# Tuning a minibinder against a bacterial DUF433 protein

The target was a bacterial DUF433 domain-containing protein.

Target sequence: MQLEDYFNVLAPNDIRLKGSRIGIETILYDYIYRDRTPEEIAKIYTSLTLEQVYATILYYLHNQESISQYIADWLEWGHQQRQAQARNPHPAAARLQKLREQQKAEKKGYEPQVSHG

Starting binder sequence: SIEDDIWEKAVDFYEEKLGEENLDDELLETVFELVDEYYEQDPNLSESDKIILKSLRTIFYWKLMEDQ

Co-folded model of the target and the binder:
């Protein structure tokens, strides 16, 4: 099995794991910038195996120049998208934020009050 | 719209599973699946729709990761 066999290259800027919809940028950002271990990443994204996570890291190390540029382009795209969303947020974003706050309260054992919205 | 549909399905998914472990990460995987279903079901997507779909993947990733 060659290393490239782990991936679906949908476009030069869109490389994903086979059998999963997770892109390499998601795994690599978590690994490089958020200090998550391969084991943590595989636990977080249930569609990934630990083998797939390590294959992604090896792919990055083997192709550092091109994948570093891939990640840099993705970071710039993300910055642009966050700025655009801040100027014109989707109406459902506020609903999602309220639910995420409720999720955090339940995760810490706090019982949120039911509200009519 | 494609954007409205994905947002509403994402929020409905989150609300239905409220209280479950790793819900933010499960939401992210669900959004990726919803985006890809549009690619698979509509081979004639406009370029603006493709941009919207790519944008949604990125927006949801950053929105969910900002709190960690």
């Amino acid at each position: 099995m060659q290393l490239e066999d782990y991936f679906n290259v949908l476009a030069p800027n869109d490389i994903r794991l086979k059998g999963s919809r997770i892109g390499i940028e998601t795994i690599l950002y978590d690994y490089i910038y958020r200090d998550r271990t391969p084991e943590e990443i595989a636990k977080i994204y249930t569609s990934l195996t630990l083998e797939q996570v390590y294959a992604t890291i090896l792919y990055y190390l083997h192709n550092q120049e091109s994948i570093s540029q891939y990640i840099a382009d993705w970071l710039e795209w993300g910055h642009q998208q966050r700025q655009a969303q801040a100027r014109n947020p989707h109406p459902a974003a506020a609903r999602l934020q309220k639910l995420r706050e409720q999720q955090k309260a339940e995760k810490k054992g706090y019982e949120p009050q039911v509200s009519h919205g | 719209s494609i954007e409205d549909d994905i947002w509403e399905k994402a929020v409905d998914f989150y609300e239905e599973k409220l209280g479950e472990e790793n819900l933010d990460d499960e939401l992210l995987e669900t959004v990726f699946e919803l985006v890809d279903e549009y690619y698979e079901q509509d081979p004639n997507l406009s370029e603006s729709d493709k941009i919207i779909l790519k944008s949604l993947r990125t927006i949801f990733y950053w929105k969910l990761m900002e709190d960690q």

Every structure and every effect on binding described here came from computational prediction rather than measurement.

## Helix 3 and the binder's flanking contacts

The first candidate combined E40Y and T58W. Binder E40 had formed a salt bridge with target R21, and binder T58 had rested against target W77. The candidate performed about as well in silico as the starting design, which remained the parent sequence. The tyrosine only grazed target L10, while the tryptophan reached target W74, G78 and R82. This added packing may have offset the lost salt bridge.

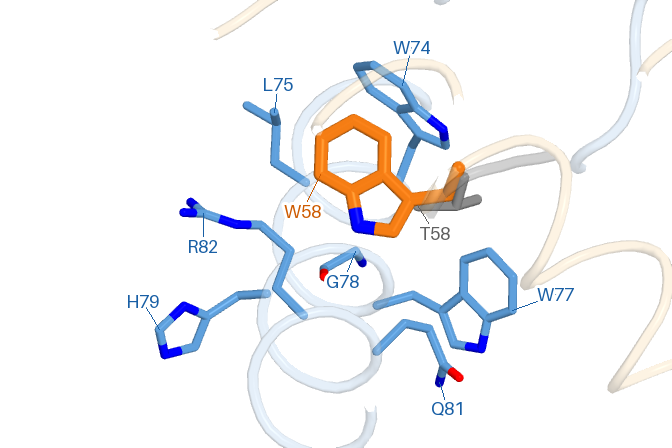
Binder T58W, with the old side chain in gray, the new one in orange, and target residues including W74, W77 and R82 in blue. Here and below, any dashes link polar atoms that lie close in one sampled model; only those that persist from model to model count as bonds in the text.

F60I and Q68L replaced a ring that lay against target L96 and an amide hydrogen-bonded to target R36. The pair was predicted to diminish binding and was dropped. The isoleucine found no stable partner, and the leucine merely brushed target R34. Shorter reach at position 60 or the missing hydrogen bond at 68 could have been responsible.

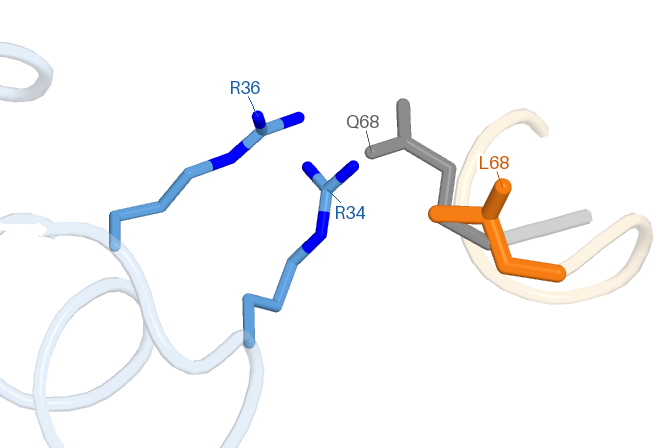
Binder Q68L beside target R34 and R36.

Next came I59E and W62R. Binder I59 had touched target Q81, while binder W62 had nestled among target Y29, W74, L75, G78 and R82. This candidate underperformed in silico and was set aside. The arginine contacted target H79 instead, and the glutamate scarcely reached target R82. A flexible, charged side chain was probably a poor replacement for a broad ring in this largely nonpolar patch, although I59E may have contributed.

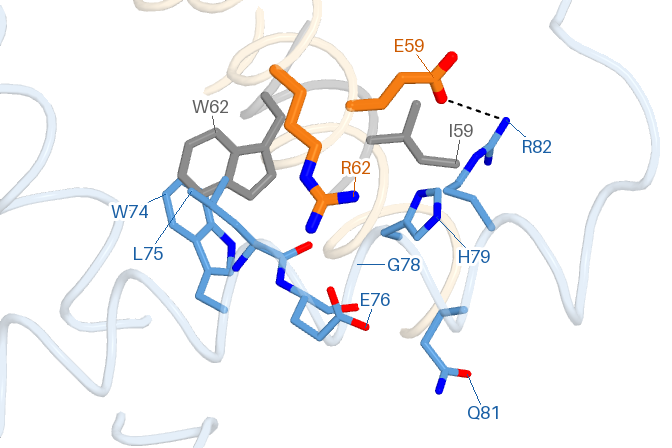
Binder W62R and I59E near target W74, L75, H79, Q81 and R82.

## Helix 1 and the surrounding sites

L18H altered a binder loop residue lying against target Q102 and Q103, and E33H altered a helix 2 residue with no consistent target contact. Affinity was expected to stay about the same, so the parent sequence stood. Binder H18 still touched target Q102 and hydrogen-bonded to target E106, while binder H33 skimmed target R21. The polar surroundings of position 18 apparently suited histidine as well as leucine.

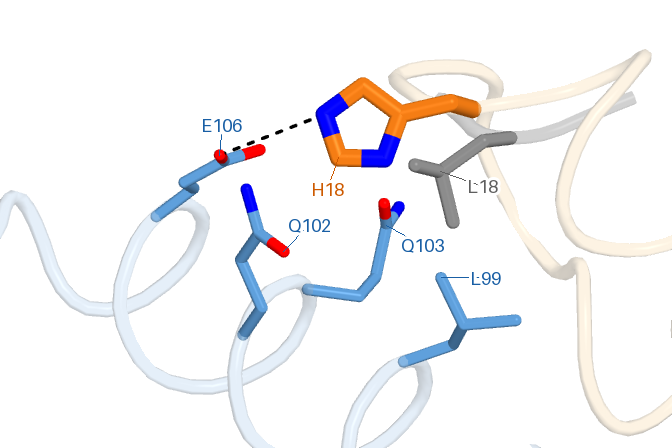
Binder L18H with target L99, Q102, Q103 and E106.

D4K and D67A removed two acidic side chains, the first hydrogen-bonded to target H90 and the second salt-bridged to target R100 and K104. Together they were expected to reduce affinity, and neither was kept. The lysine lay against target H90 without the hydrogen bond, and the alanine hardly reached either basic residue. The cost may have come from that hydrogen bond or from reduced side-chain contact at 67, so it did not establish a need for negative charge there.

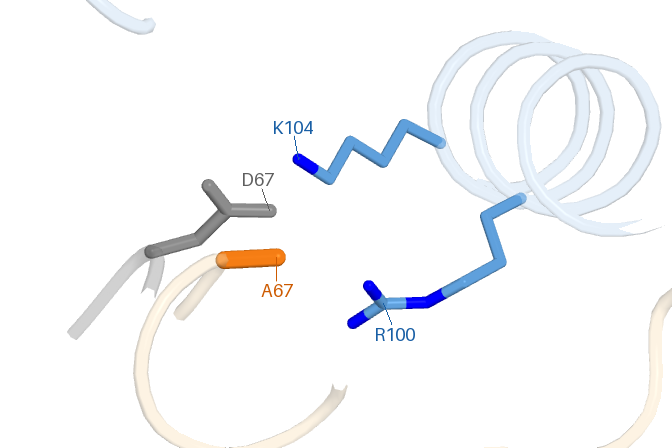
Binder D67A opposite target R100 and K104.

The following candidate carried V11I, where valine had met target A92, R95 and L96, and F32D, where phenylalanine had covered target I22. It underperformed the parent sequence in silico and was discarded. The isoleucine retained the valine's partners, but the aspartate made only faint contact with target R21 and I22. Placing a charge beside a hydrophobic residue seemed the likelier cause, though the substitutions were not tested separately.

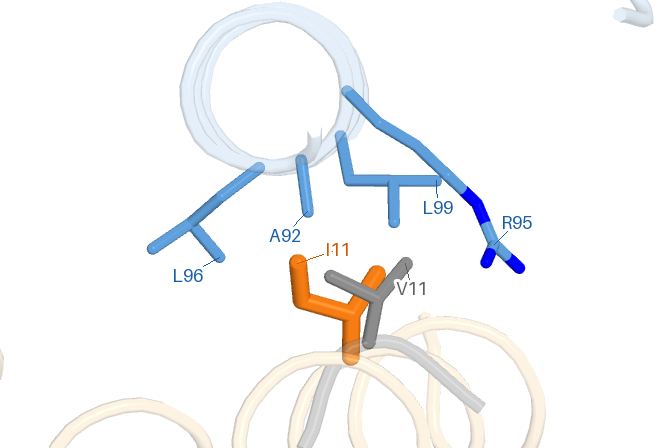
Binder V11I among target A92, R95, L96 and L99.

## Helices 2 and 3

R57Y and L64W both fell in helix 3. Binder R57 had hydrogen-bonded to the backbone of target R21 while sitting near the similarly charged target R16, and binder L64 had leaned on target R100. Predicted binding hardly moved, and the parent sequence was retained. The tyrosine hydrogen-bonded to target E25 and the G23 backbone and touched target T26, while the tryptophan met target I44. Binder E29 lost contacts with target Y45 and the T46 backbone, so gains and losses may have cancelled.

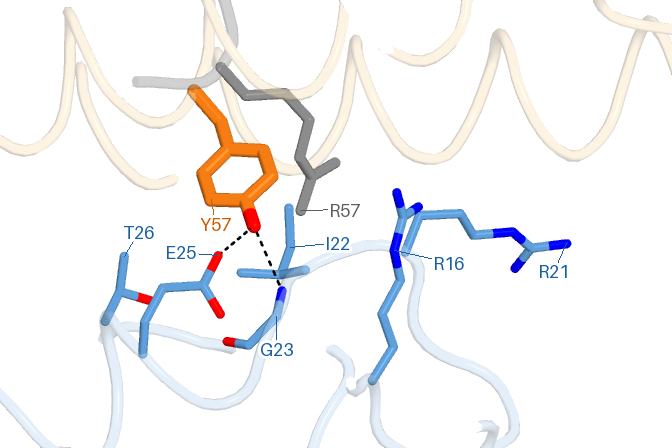
Binder R57Y with target R16, R21, G23, E25 and T26.

D36K reversed a charge that had paired with target R21, and S55D replaced a serine hydrogen-bonded to target Q81. The combination was predicted to diminish binding sharply and was rejected. The binder could no longer be placed reliably on the target, leaving no new contacts to interpret. Repulsion between lysine and target R21 was chemically plausible, as was a penalty for burying aspartate.

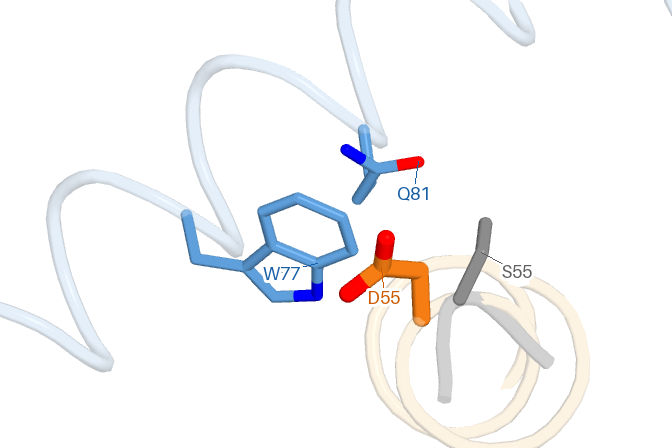
Binder S55D near target W77 and Q81, with the candidate superimposed on the parent's pose.

E33Y changed a residue without a regular target partner, while W62E changed the tryptophan seated against target Y29, W74, L75, G78 and R82. In silico, the candidate underperformed and went no further. Binder Y33 remained unengaged, and binder E62 only brushed target L75, G78, H79 and R82. Candidates with either charge at 62 had now fallen behind, suggesting that the site favored a large nonpolar surface.

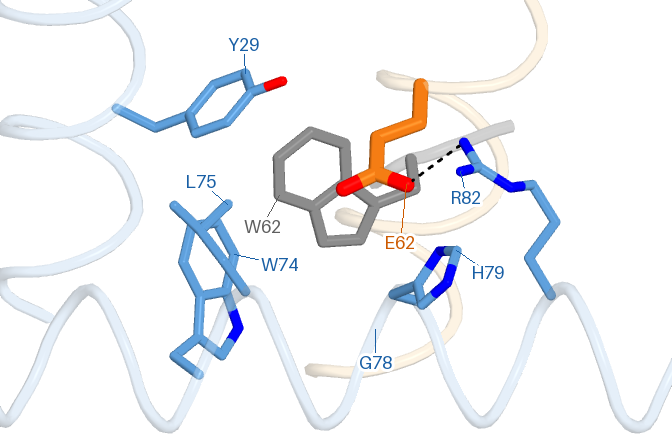
Binder W62E facing target Y29, W74, L75 and R82.

## Along the target's H90 to E106 stretch

E3L and W7Q lay near the binder's N-terminus. Both original residues had touched target H90, and the tryptophan had also covered target A92 and A93. These substitutions were expected to reduce affinity greatly and were not adopted. The leucine had no lasting contact, and the glutamine kept only target H90. Small alanines leave room for a flat ring to settle against a helix, so losing that fit probably mattered, although E3L could have shared the blame.

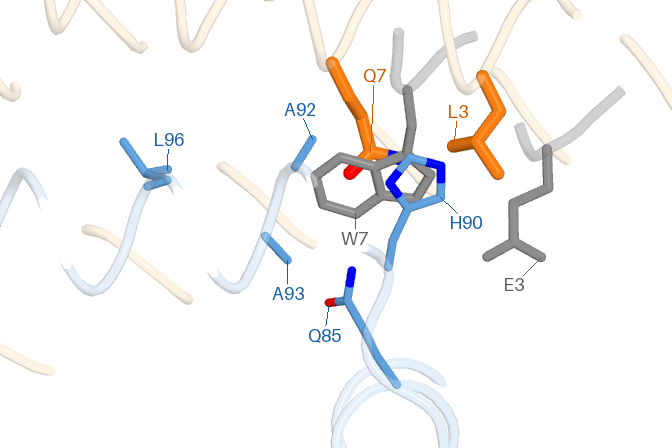
Binder W7Q and E3L beside target H90, A92 and A93.

Y14Q was paired with L27K. The tyrosine had spanned target L96, L99, R100 and Q103, and the leucine had also met target L96. The changes were predicted to diminish binding, leaving the parent sequence in place. The glutamine still touched target L96 and L99 and hydrogen-bonded to target Q103, while the lysine shifted to target T46. Binder G19 and E20 lost their backbone hydrogen bonds to target Q103, and binder D24 lost its salt bridge to target R100. The original hydrophobic packing may have held these polar contacts in position.

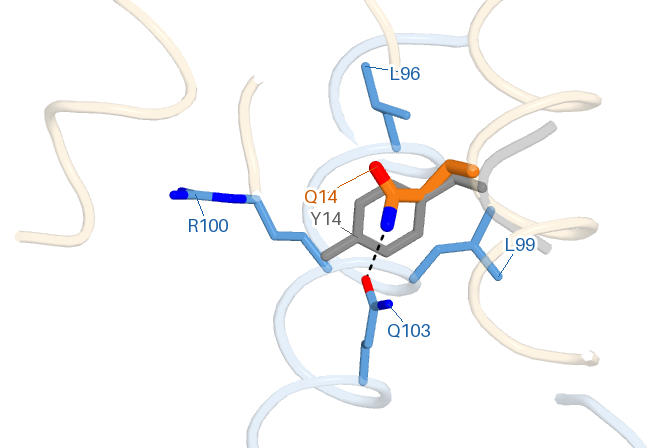
Binder Y14Q against target L96, L99, R100 and Q103.

G19S added a side chain to a glycine whose backbone had hydrogen-bonded to target Q103, and I59L reshaped a residue touching target Q81. The candidate roughly matched the parent sequence in silico and did not replace it. The serine gave up that hydrogen bond and grazed target E106, while the leucine moved to target Q85. These modest changes seemed to be tolerated without adding anything useful.

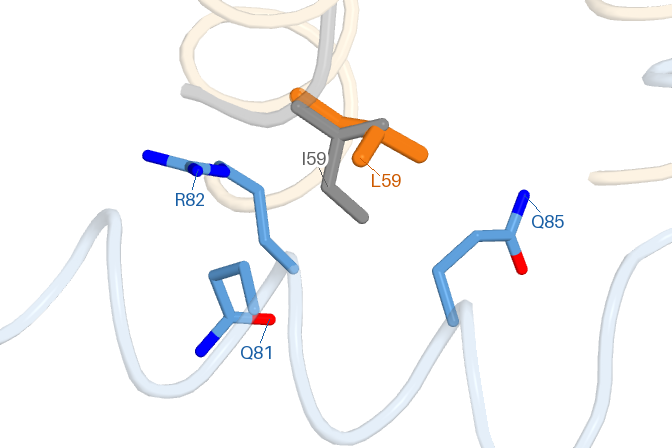
Binder I59L near target Q81, R82 and Q85.

## Around the target's Y29 and Y45

E8N and Y61W came next. Binder E8 had only skimmed target A92, whereas binder Y61 had fitted against target T26, Y29 and W74 and hydrogen-bonded to target D30. Little change in affinity was expected, and neither substitution was carried forward. The asparagine stayed peripheral, and the tryptophan kept target Y29 and W74. Aromatic packing at 61 therefore appeared more important than the hydrogen bond.

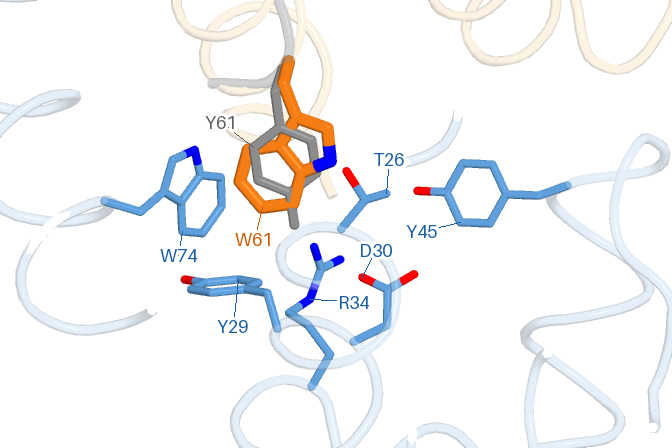
Binder Y61W among target T26, Y29, D30 and W74.

Y61F removed the hydroxyl that had bonded to target D30, and D67R reversed the charge that had paired with target R100 and K104. This candidate outperformed the parent sequence in silico and took its place. The phenylalanine preserved the packing against target T26, Y29 and W74. The arginine lay against target R100 despite the positive charges there and on target K104. Phenylalanine may have avoided the cost of stripping water from a hydroxyl, but the contacts did not clearly explain the gain, and neither substitution could be credited alone.

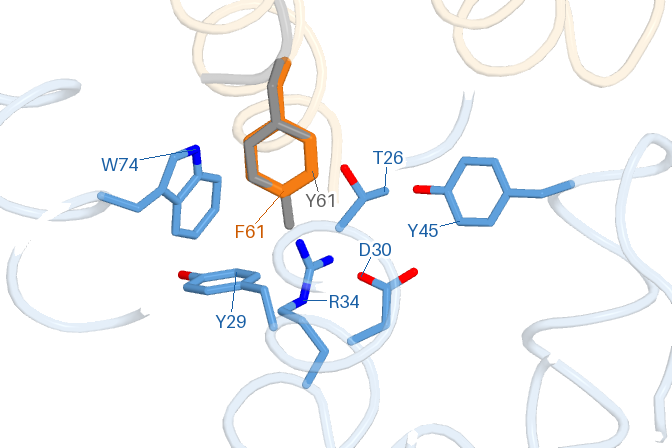
Binder Y61F with target T26, Y29, D30 and W74.

The new parent sequence then received E29R and R67T. Binder E29 had touched target Y45 and hydrogen-bonded to target S47 and the T46 backbone, while binder R67 had rested on target R100. The pair was expected to reduce affinity and was dropped. The threonine hydrogen-bonded to target R100, but binder R29 barely reached target I44 and T46, and binder D36 lost salt bridges to target R16 and R21. Arginine's inability to replace glutamate as a hydrogen-bond acceptor offered one explanation.

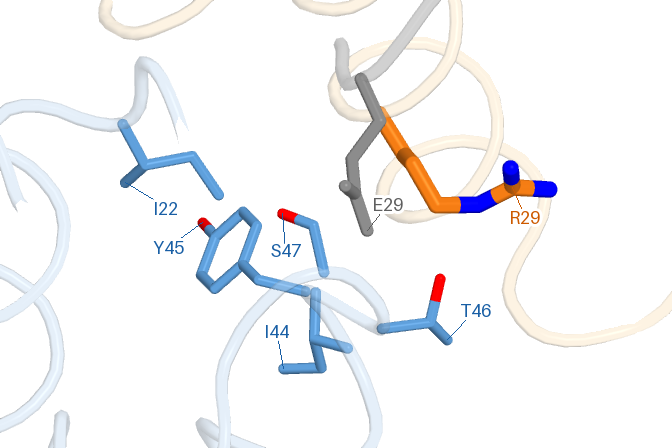
Binder E29R beside target I44, Y45, T46 and S47.

L28I changed a leucine in slight contact with target Y45, and E29K changed the glutamate engaging target Y45, T46 and S47. This candidate underperformed in silico, so the parent sequence stayed. The isoleucine remained marginal, and the lysine lay against target I44 and T46 without the glutamate's hydrogen bonds. Both basic replacements at 29 had lost those bonds, strengthening the inference that this target loop preferred an acceptor.

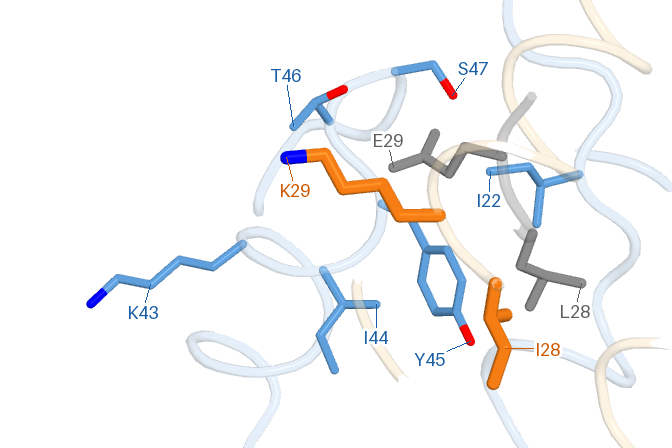
Binder E29K and L28I near target I44, Y45, T46 and S47.

D25Q replaced an aspartate that only grazed target I44 in the parent sequence, and M65H replaced a methionine lying against target Y29 and R34. The combination was predicted to boost binding substantially, and both substitutions were kept. The glutamine settled against target I44 and Y45, while the histidine retained target Y29. Binder R67 also no longer held its charge close to target R100. Better reach from a longer, neutral residue at 25 and reduced repulsion may both have helped, though the share of each substitution remained unknown.

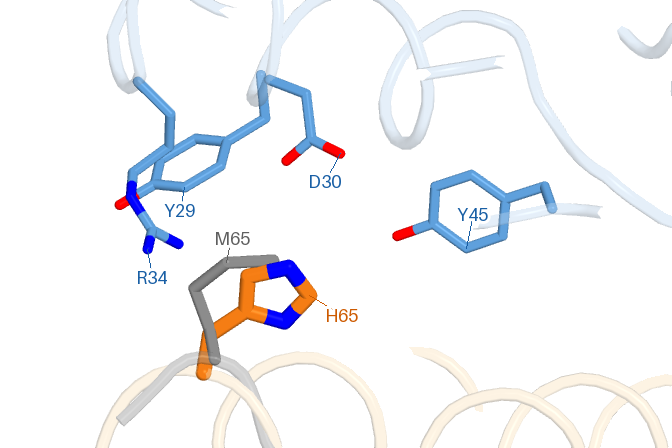
Binder M65H with target Y29, D30, R34 and Y45.

## The interface as a whole

The best design carried D25Q, Y61F, M65H and D67R. It far outperformed the starting binder in silico, and its interface was predicted with confidence.

Final binder sequence: SIEDDIWEKAVDFYEEKLGEENLDQELLETVFELVDEYYEQDPNLSESDKIILKSLRTIFFWKLHERQ

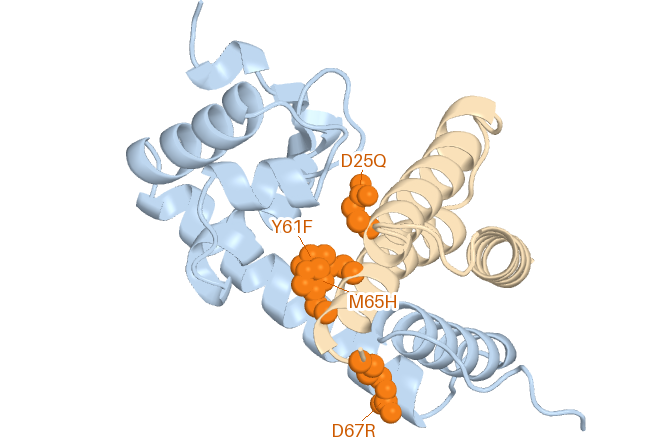
The whole final complex, with the target in pale blue, the binder in pale orange, and the side chains from D25Q, Y61F, M65H and D67R as orange spheres.

Because substitutions came in pairs, preferences at single positions remained inferences. Above all, the predictions favored aromatic side chains on the target's nonpolar patches. Binder W7 covered target H90, A92 and A93, binder Y14 and F60 met target L96, and binder F32 lay on target I22. Binder F61 and W62 shared target Y29 and W74, with no apparent need for a hydroxyl at 61.

Around these anchors, the predictions favored a hydrogen-bond acceptor at binder position 29 facing target S47, an acid at 36 facing target R16 and R21, and a small neutral polar residue at 55 beside target Q81. They also favored binder Q25 together with H65, and R67 together with F61. Binder positions 8, 18, 19, 40, 57, 58 and 64 tolerated the replacements tried.

The changes to avoid, according to the predictions, were trading the aromatic anchors for smaller or charged residues, placing a positive charge at binder position 29, and combining a base at 36 with an acid at 55.